# Nanobody mutations at the interface with an Icd-like protein

The target was the host cell division inhibitor Icd-like protein from Alphaproteobacteria, possibly a single domain of it.

Target sequence: MSRIPVKPFLITKDEQGMFRLTVRVTRFNSQNYPLVTATLQDETFKTMAATRAFAREFFGAEPGQYATK

Starting nanobody, numbered sequentially along the chain: EVQLQESGGGLVQAGGSLRLSCAASGRSISSLLVGWFRQAPGKEREFVAEILGFSSDTYYADSVKGRFTISRDNAKNTVYLQMNSLKPEDTAVYYCAAYFPASLDYNYWGQGTQVTVSS

Backbone model:
């Protein structure tokens, strides 16, 4: 099994229409099965662009590292 | 850009305690995963403990569970390893290491601090 982790920066919309960032960290067990820890950040954002800017500036996010589901 | 400096190593008797510190600069530890590794002479470097700077999650090697505690102080940008009930087999150079969530593995490393546990 190749080591292809889920995208580390998940961006979702809450019930109020605000964007949220979840940071996902992937580790692999001894059988190369992925183990993912997801941490929802406290911050909320009005736009996708603001959310990505925060992920870039705070967590070093790069293009291609985002997911919406 | 992330720089890590360990301190707190030394000589301690078996059953004793020691606290290691890892001071980070260049980046807030709240955006990083920070861990401790150790390497005894003639052995491969091994994972000891890890803390996520942006959550309350911690992880430990089986050999240290219940004896070692990793913690962080974001205001001081420092990660600690409290080592209790030390055994001679804990003797090693202890390294602090860090990585961003998008990385798959640790890519910032300190220089190491020696811990020697005598019987």
């Amino acid at each position: 099994m190749s080591r292809i982790p889920v995208k580390p920066f998940l961006i979702t919309k809450d019930e109020q229409g605000m964007f949220r960032l979840t940071v996902r960290v992937t580790r692999f067990n001894s059988q190369n099965y992925p183990l993912v820890t997801a941490t929802l950040q406290d911050e909320t954002f009005k736009t996708m662009a603001a959310t990505r800017a925060f992920a870039r500036e705070f967590f070093g996010a790069e293009p291609g590292q985002y997911a919406t589901k | 850009e992330v720089q890590l400096q360990e301190s707190g190593g030394g000589l301690v008797q078996a059953g004793g305690s020691l606290r290691l510190s890892c001071a980070a600069s260049g980046r807030s530890i709240s955006s990083l995963l920070v861990g401790w590794f150790r390497q005894a002479p003639g052995k491969e470097r091994e994972f000891v403990a890890e803390i996520l700077g942006f959550s309350s999650d911690t992880y430990y090697a089986d050999s240290v569970k219940g004896r070692f505690t990793i913690s962080r102080d974001n205001a001081k940008n420092t990660v600690y390893l409290q080592m209790n009930s030390l055994k001679p087999e804990d003797t090693a150079v202890y390294y602090c290491a860090a990585y961003f969530p998008a990385s798959l593995d640790y890519n910032y490393w300190g220089q190491g601090t020696q811990v020697t546990v005598s019987s």

All structures and outcomes here were predicted by computer, and none was measured in an experiment.

## The CDR3 tip and the flanking loops

A102Y, in the binder's CDR3, underperformed the starting design in silico by a wide margin. The alanine had rested against target P8 and F9, and with tyrosine there the complex could not be modelled reliably. The likely reason is space, since a spot that suits a methyl group may have no room for a phenol ring. The starting design remained the parent, meaning the best design so far and the base for the next one.

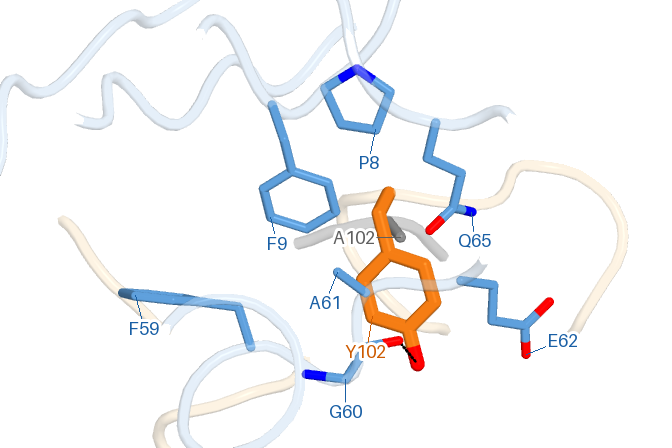
A102Y near target P8, F9 and Q65, with the old side chain in gray, the new one in orange and target residues in blue. In every panel, a dashed line is a polar contact in that particular model; the discussion ignores those that don't recur across predictions.

S30Y+L33F+L52N+S55P also fell far below the parent in silico. In CDR1, binder S30 had only grazed target F58 and F59, while L33 lay against target V25. In CDR2, L52 had been at the edge of contact with target R27, T37 and T39, and S55 had rested on T39. No dependable binding mode emerged for the variant. Bulkier rings, a lost hydrophobic side chain and a backbone-restricting proline are all possible causes, and this design could not separate them.

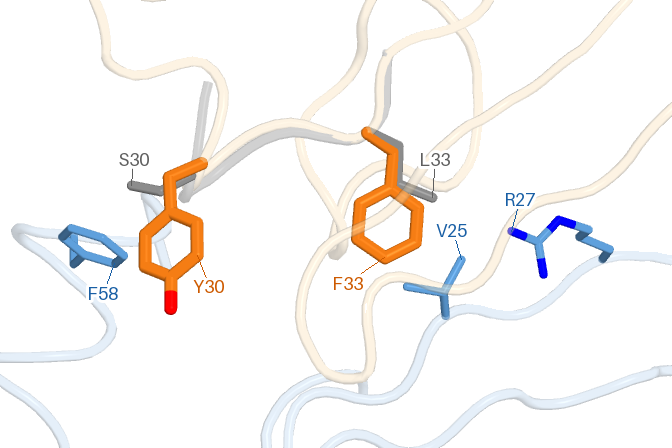
S30Y and L33F near target V25, R27 and F58, with the variant laid onto the parent's pose.

L33I alone outperformed the parent in silico. Isoleucine kept leucine's contact with target V25, and the contact changes appeared in CDR3. Binder P101 picked up target F9, while A102 left target P8, settled against G60 and made a backbone hydrogen bond to Q65. Isoleucine is about as hydrophobic as leucine but branches closer to the backbone, which may have seated the neighbouring loop a little differently. L33I was carried forward.

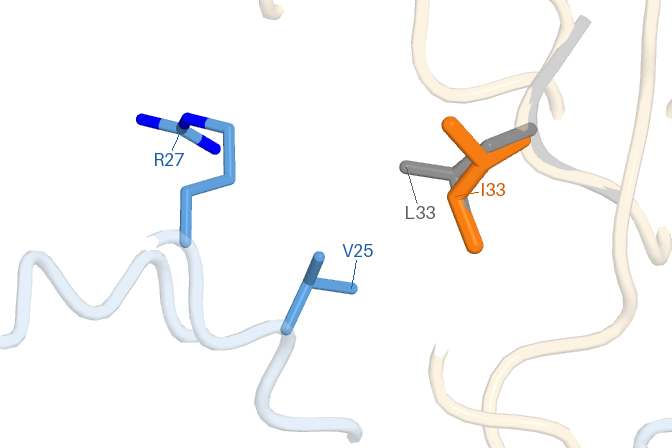
L33I beside target V25 and R27.

## CDR2 and the target's strands

With R27H+S55P+D57K+Y59D, the design underperformed heavily in silico. The binder's R27, in CDR1, had hydrogen-bonded to the backbone of target E57 and F58, both in a helix. In CDR2, S55 had skimmed target T39, D57 had lain against target T37, and Y59 had rested on the target's R27 while hydrogen-bonding to T37.

The variant had no trustworthy placement on the target. Histidine lacks arginine's reach, and aspartate cannot supply tyrosine's flat ring, but the charge reversal and the proline could have mattered just as much. The design was dropped.

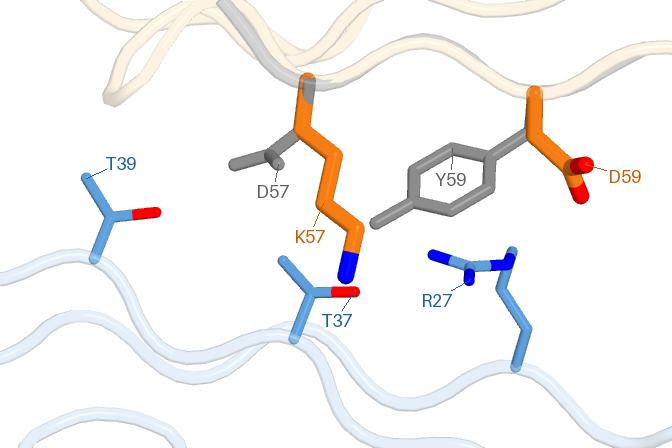
Y59D and D57K near target R27, T37 and T39, with the variant superimposed on the parent's pose.

S55K, in CDR2, was another large step down in silico. Serine had been only marginally in touch with target T39, and lysine made fuller contact with it, so the contacts do not explain the loss. A long, charged side chain may be costly to hold at this spot. More contact did not make a better design, and S55 stayed.

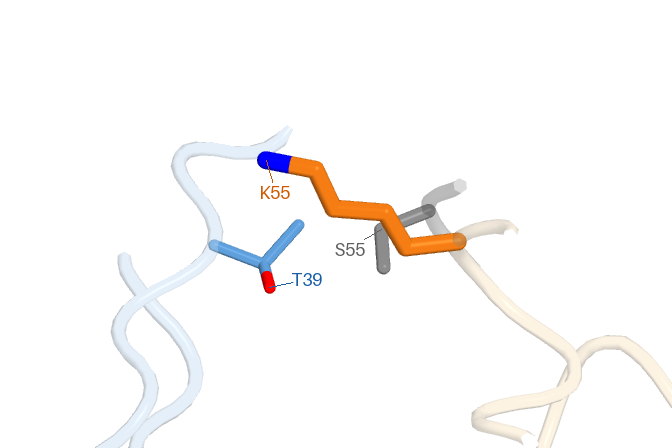
S55K next to target T39.

R27L+L52K+Y99F+P101A came out far behind the parent in silico. Binder R27 had supplied the hydrogen bonds to the target's helix backbone, and L52 had by now been lying against target V25 and T37. In CDR3, Y99 had brushed target V25, and P101 had nestled among target F9, V23 and F59.

The prediction gave no reliable arrangement for this variant. Leucine has no side-chain hydrogen-bond donor, lysine brings charge to a largely nonpolar contact, and alanine offers less surface than proline. Any of these could have hurt, as could the loss of the tyrosine hydroxyl.

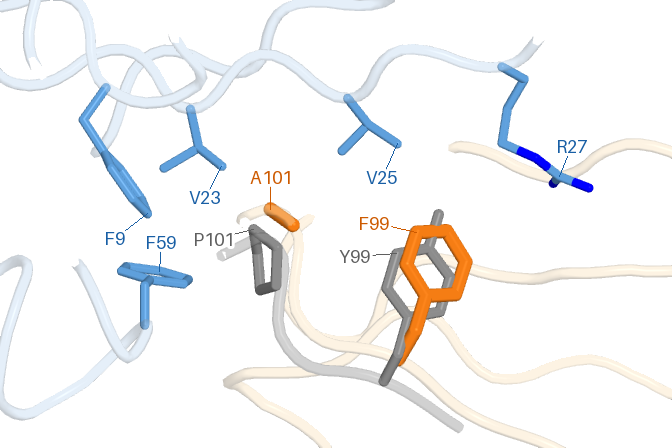
P101A and Y99F near target F9, V23, V25, R27 and F59.

The single CDR2 mutation F54Q underperformed severely in silico. The binder's phenylalanine had spanned target V23, V25 and T39 on the strands and reached target F59 on the helix. With glutamine, the model could not settle on a complex. This patch is mostly hydrophobic, and a flexible polar amide is probably a poor replacement for a ring there.

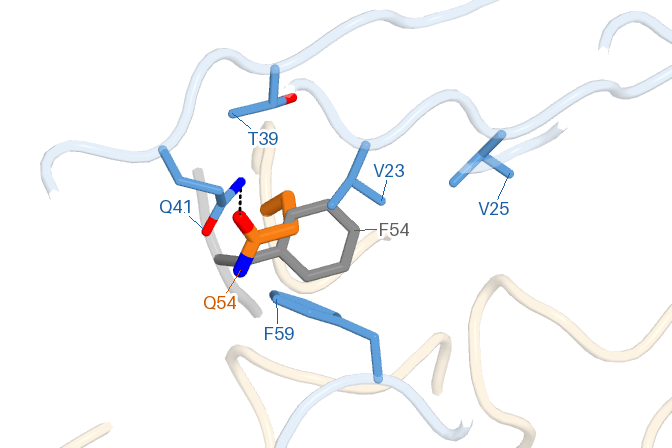
F54Q among target V23, V25, T39, Q41 and F59.

F54L likewise ranked far below the parent in silico. Leucine kept the position nonpolar, yet no credible pose replaced the one in which phenylalanine had covered target V23, V25, T39 and F59. Taken with glutamine, this suggests that hydrophobicity alone was not enough and that the patch needed the breadth of an aromatic ring. The parent kept F54.

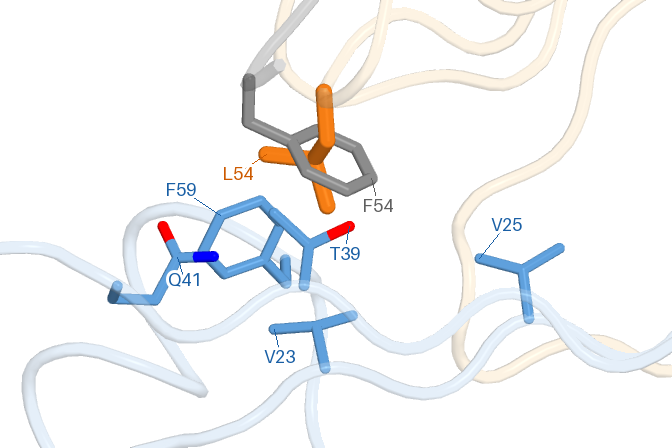
F54L among target V23, V25, T39, Q41 and F59.

## The rim and centre of the binding surface

S31T+S55G+D57N+N107L underperformed by a lot in silico, although each mutation was modest in size. Binder S31, in CDR1, had hydrogen-bonded to the backbone of target F58, whereas threonine leaned on F58 and F59 without that bond. G55 still only grazed target T39, N57 kept the contact with target T37, and position 107 in CDR3 had no consistent contact in either form.

Elsewhere, binder R27 lost its hydrogen bond to the backbone of target E57, F100 came off target F59, and P101 came off target F9. A loosened hold around the helix is a reasonable reading, but it cannot be assigned to one mutation.

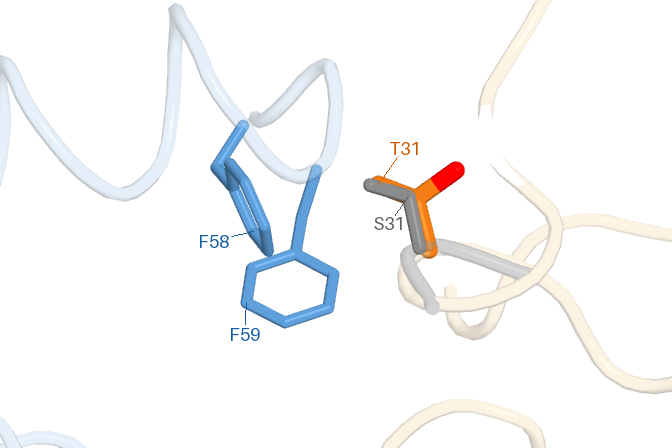
S31T beside target F58 and F59.

P101E, in CDR3, left the design far short of the parent in silico. Proline had sat in the nonpolar cluster of target F9, V23 and F59, and the glutamate variant could not be placed with any certainty. Burying a carboxylate among such side chains costs hydration with little in return. Removing proline's ring may also have made the loop floppier. P101 was retained.

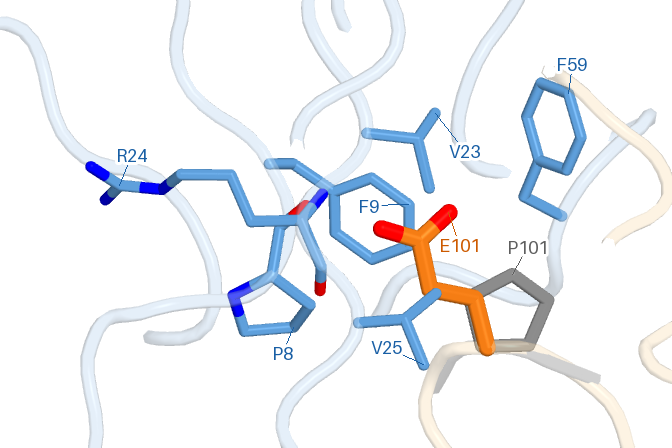
P101E near target F9, V23, V25 and F59, with the variant laid onto the parent's pose.

S30A, in CDR1, outperformed the parent in silico. Serine and alanine both made only glancing contact with target F59, so the contacts offer no explanation. Losing the hydroxyl may have affected the loop's preferred shape, but that is speculation. The new parent carried L33I+S30A.

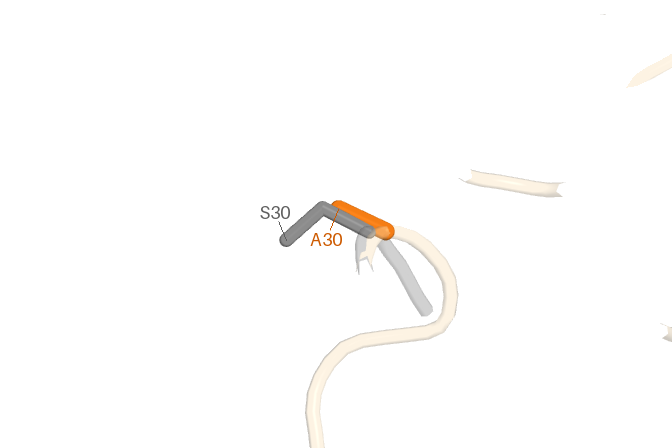
S30A, with no target residue close enough to be drawn.

Shortening a CDR2 side chain with L52V gave a design that underperformed in silico, plainly though not drastically. Leucine had reached target V25 and T37, while valine made no lasting contact with the target. Binder D57 also lost its contact with T37. Valine is one carbon shorter and probably could not span the gap to the strands, so L52 stayed.

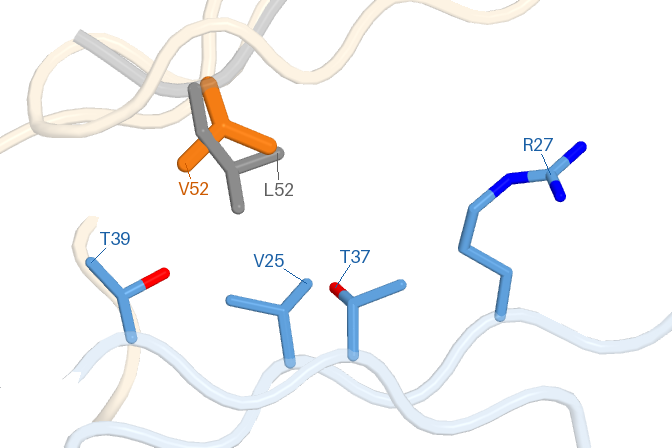
L52V near target V25, R27, T37 and T39.

For Y99E, in CDR3, the in silico result was far poorer than the parent's. Tyrosine had only brushed target V25, yet glutamate left the complex without a well-defined pose. So light a contact hardly explains so large a loss. A negative charge may be unwelcome here, or the mutation may have disturbed the loop that presents binder F100, P101 and A102. It was not kept.

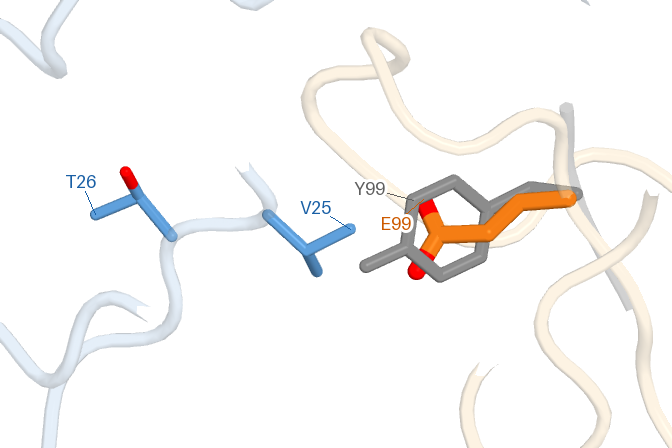
Y99E near target V25 and T26, with the variant superimposed on the parent's pose.

## Around target F58 and F59

F54W, in CDR2, outperformed the parent in silico. Tryptophan preserved the contacts with target V23, V25, T39 and F59 and added a hydrogen bond to T39, although binder L52 lost its contact with target T37. An indole offers a broad aromatic face along with an NH donor, which plausibly suits a hydrophobic patch bordered by threonine. This fit the aromatic preference suggested by glutamine and leucine. F54W joined L33I+S30A in the parent.

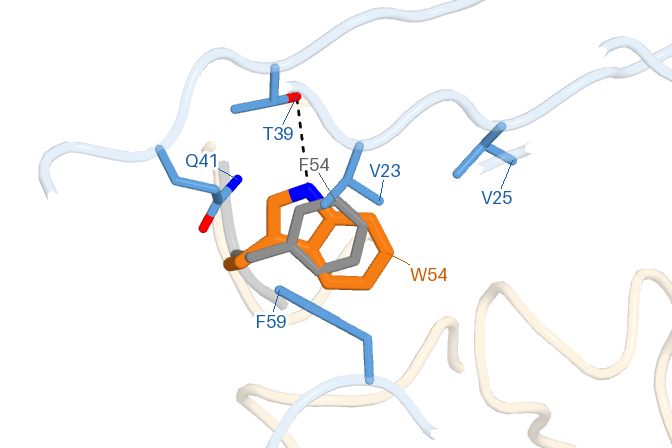
F54W among target V23, V25, T39, Q41 and F59.

A30R, in CDR1, performed on a par with the parent in silico. Like alanine, arginine only skirted target F58 and F59, and it found no polar partner. The position seemed open enough to accept a long, charged side chain without benefiting from it in this setting. The parent kept A30.

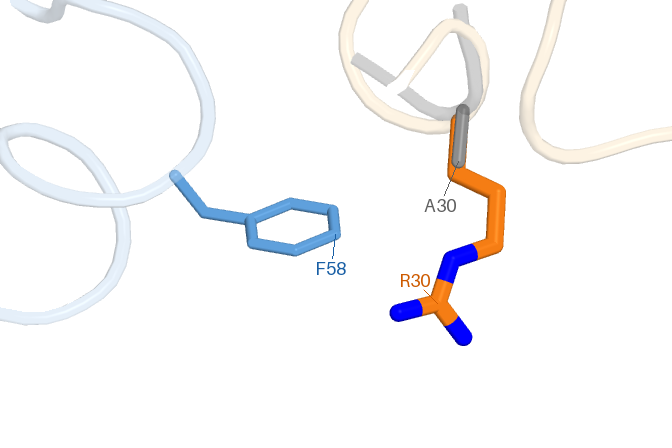
A30R near target F58.

One residue along, S31D underperformed sharply in silico. The binder's serine had hydrogen-bonded to the backbone of target F58, and the aspartate variant yielded no convincing complex. A serine hydroxyl can donate a hydrogen bond to a backbone carbonyl, whereas a carboxylate cannot and would tend to be repelled. The threonine-containing design had also lost this bond, which is consistent with a need for a small, precisely placed donor. S31 remained.

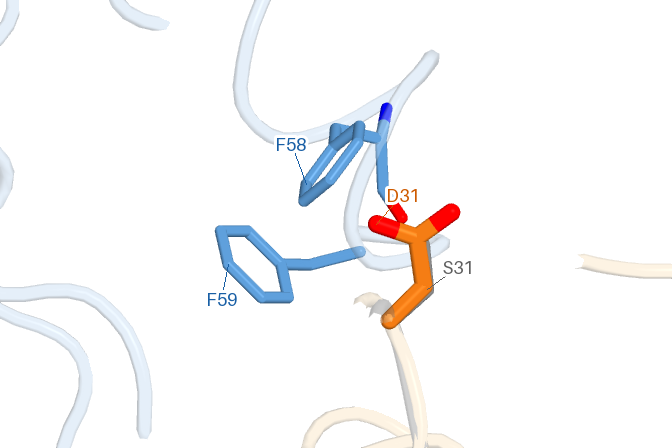
S31D beside target F58 and F59, with the variant laid onto the parent's pose.

A30R+W54F+Y99K+S103R outperformed the parent in silico and was carried forward. Where binder A30 had hardly reached the target, R30 now hydrogen-bonded to target Q41, formed a salt bridge with target E43 and lay against target F58. Back as phenylalanine, position 54 kept target V23, V25 and F59 but gave up its contact and hydrogen bond with T39. In CDR3, K99 lost tyrosine's faint contact with target V25, and neither K99 nor R103 touched the target consistently.

Other contacts shifted too. Binder S28 gained target F58, S31 gained F59 and S55 gained T39. Binder P101 lost target F9, and A102 lost G60 and its backbone hydrogen bond to Q65.

The new arginine contacts are a tempting explanation, but A30R alone had made no difference, and phenylalanine had been inferior to tryptophan in the earlier comparison. The gain belongs to the combination, perhaps through a small change in how the binder sat. Acceptance of K99 also showed that tyrosine was not essential there, at least in this background.

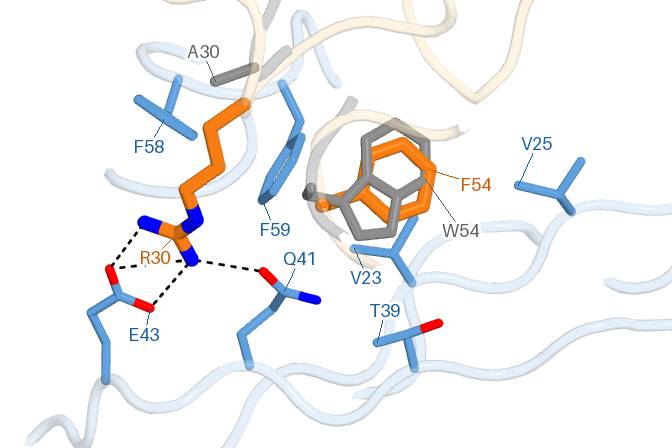
W54F and A30R near target V23, V25, T39, Q41, E43, F58 and F59.

## What the target wants from a binder

That last design was the best overall. It differed from the start by S30R+L33I+Y99K+S103R and far outperformed it in silico, with a confidently predicted interface.

Final nanobody: EVQLQESGGGLVQAGGSLRLSCAASGRSIRSLIVGWFRQAPGKEREFVAEILGFSSDTYYADSVKGRFTISRDNAKNTVYLQMNSLKPEDTAVYYCAAKFPARLDYNYWGQGTQVTVSS

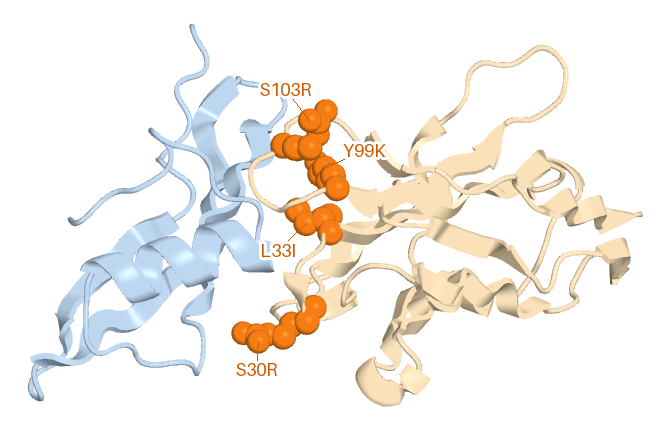
The whole final complex, with the target in pale blue, the binder in pale orange and the side chains that differ from the start as orange spheres.

The predictions favor nonpolar cover over target V23, V25 and F59. That means an aromatic ring at binder position 54, either phenylalanine or tryptophan depending on the background, with isoleucine at 33 and the reach of leucine at 52. In CDR3, they favor proline at 101 and a small residue at 102, beside target P8 and F9. Binder F100 added contacts with target F59 and G60 in the final model but was never varied.

Around that core, the predictions favor well-placed polar groups. Binder S31 and R27 hydrogen-bonded to the backbone of target F58 and E57, respectively. Binder E50 formed a salt bridge with the target's R27, and Y59 lay against that same arginine while hydrogen-bonding to target T37. Of these binder positions, only 31 was tested alone. Arginine at 30 reached target Q41 and E43, but only in the final combination.

The predictions argue against acidic residues at binder positions 31, 99 and 101, leucine or glutamine at 54, valine at 52, lysine at 55 and tyrosine at 102.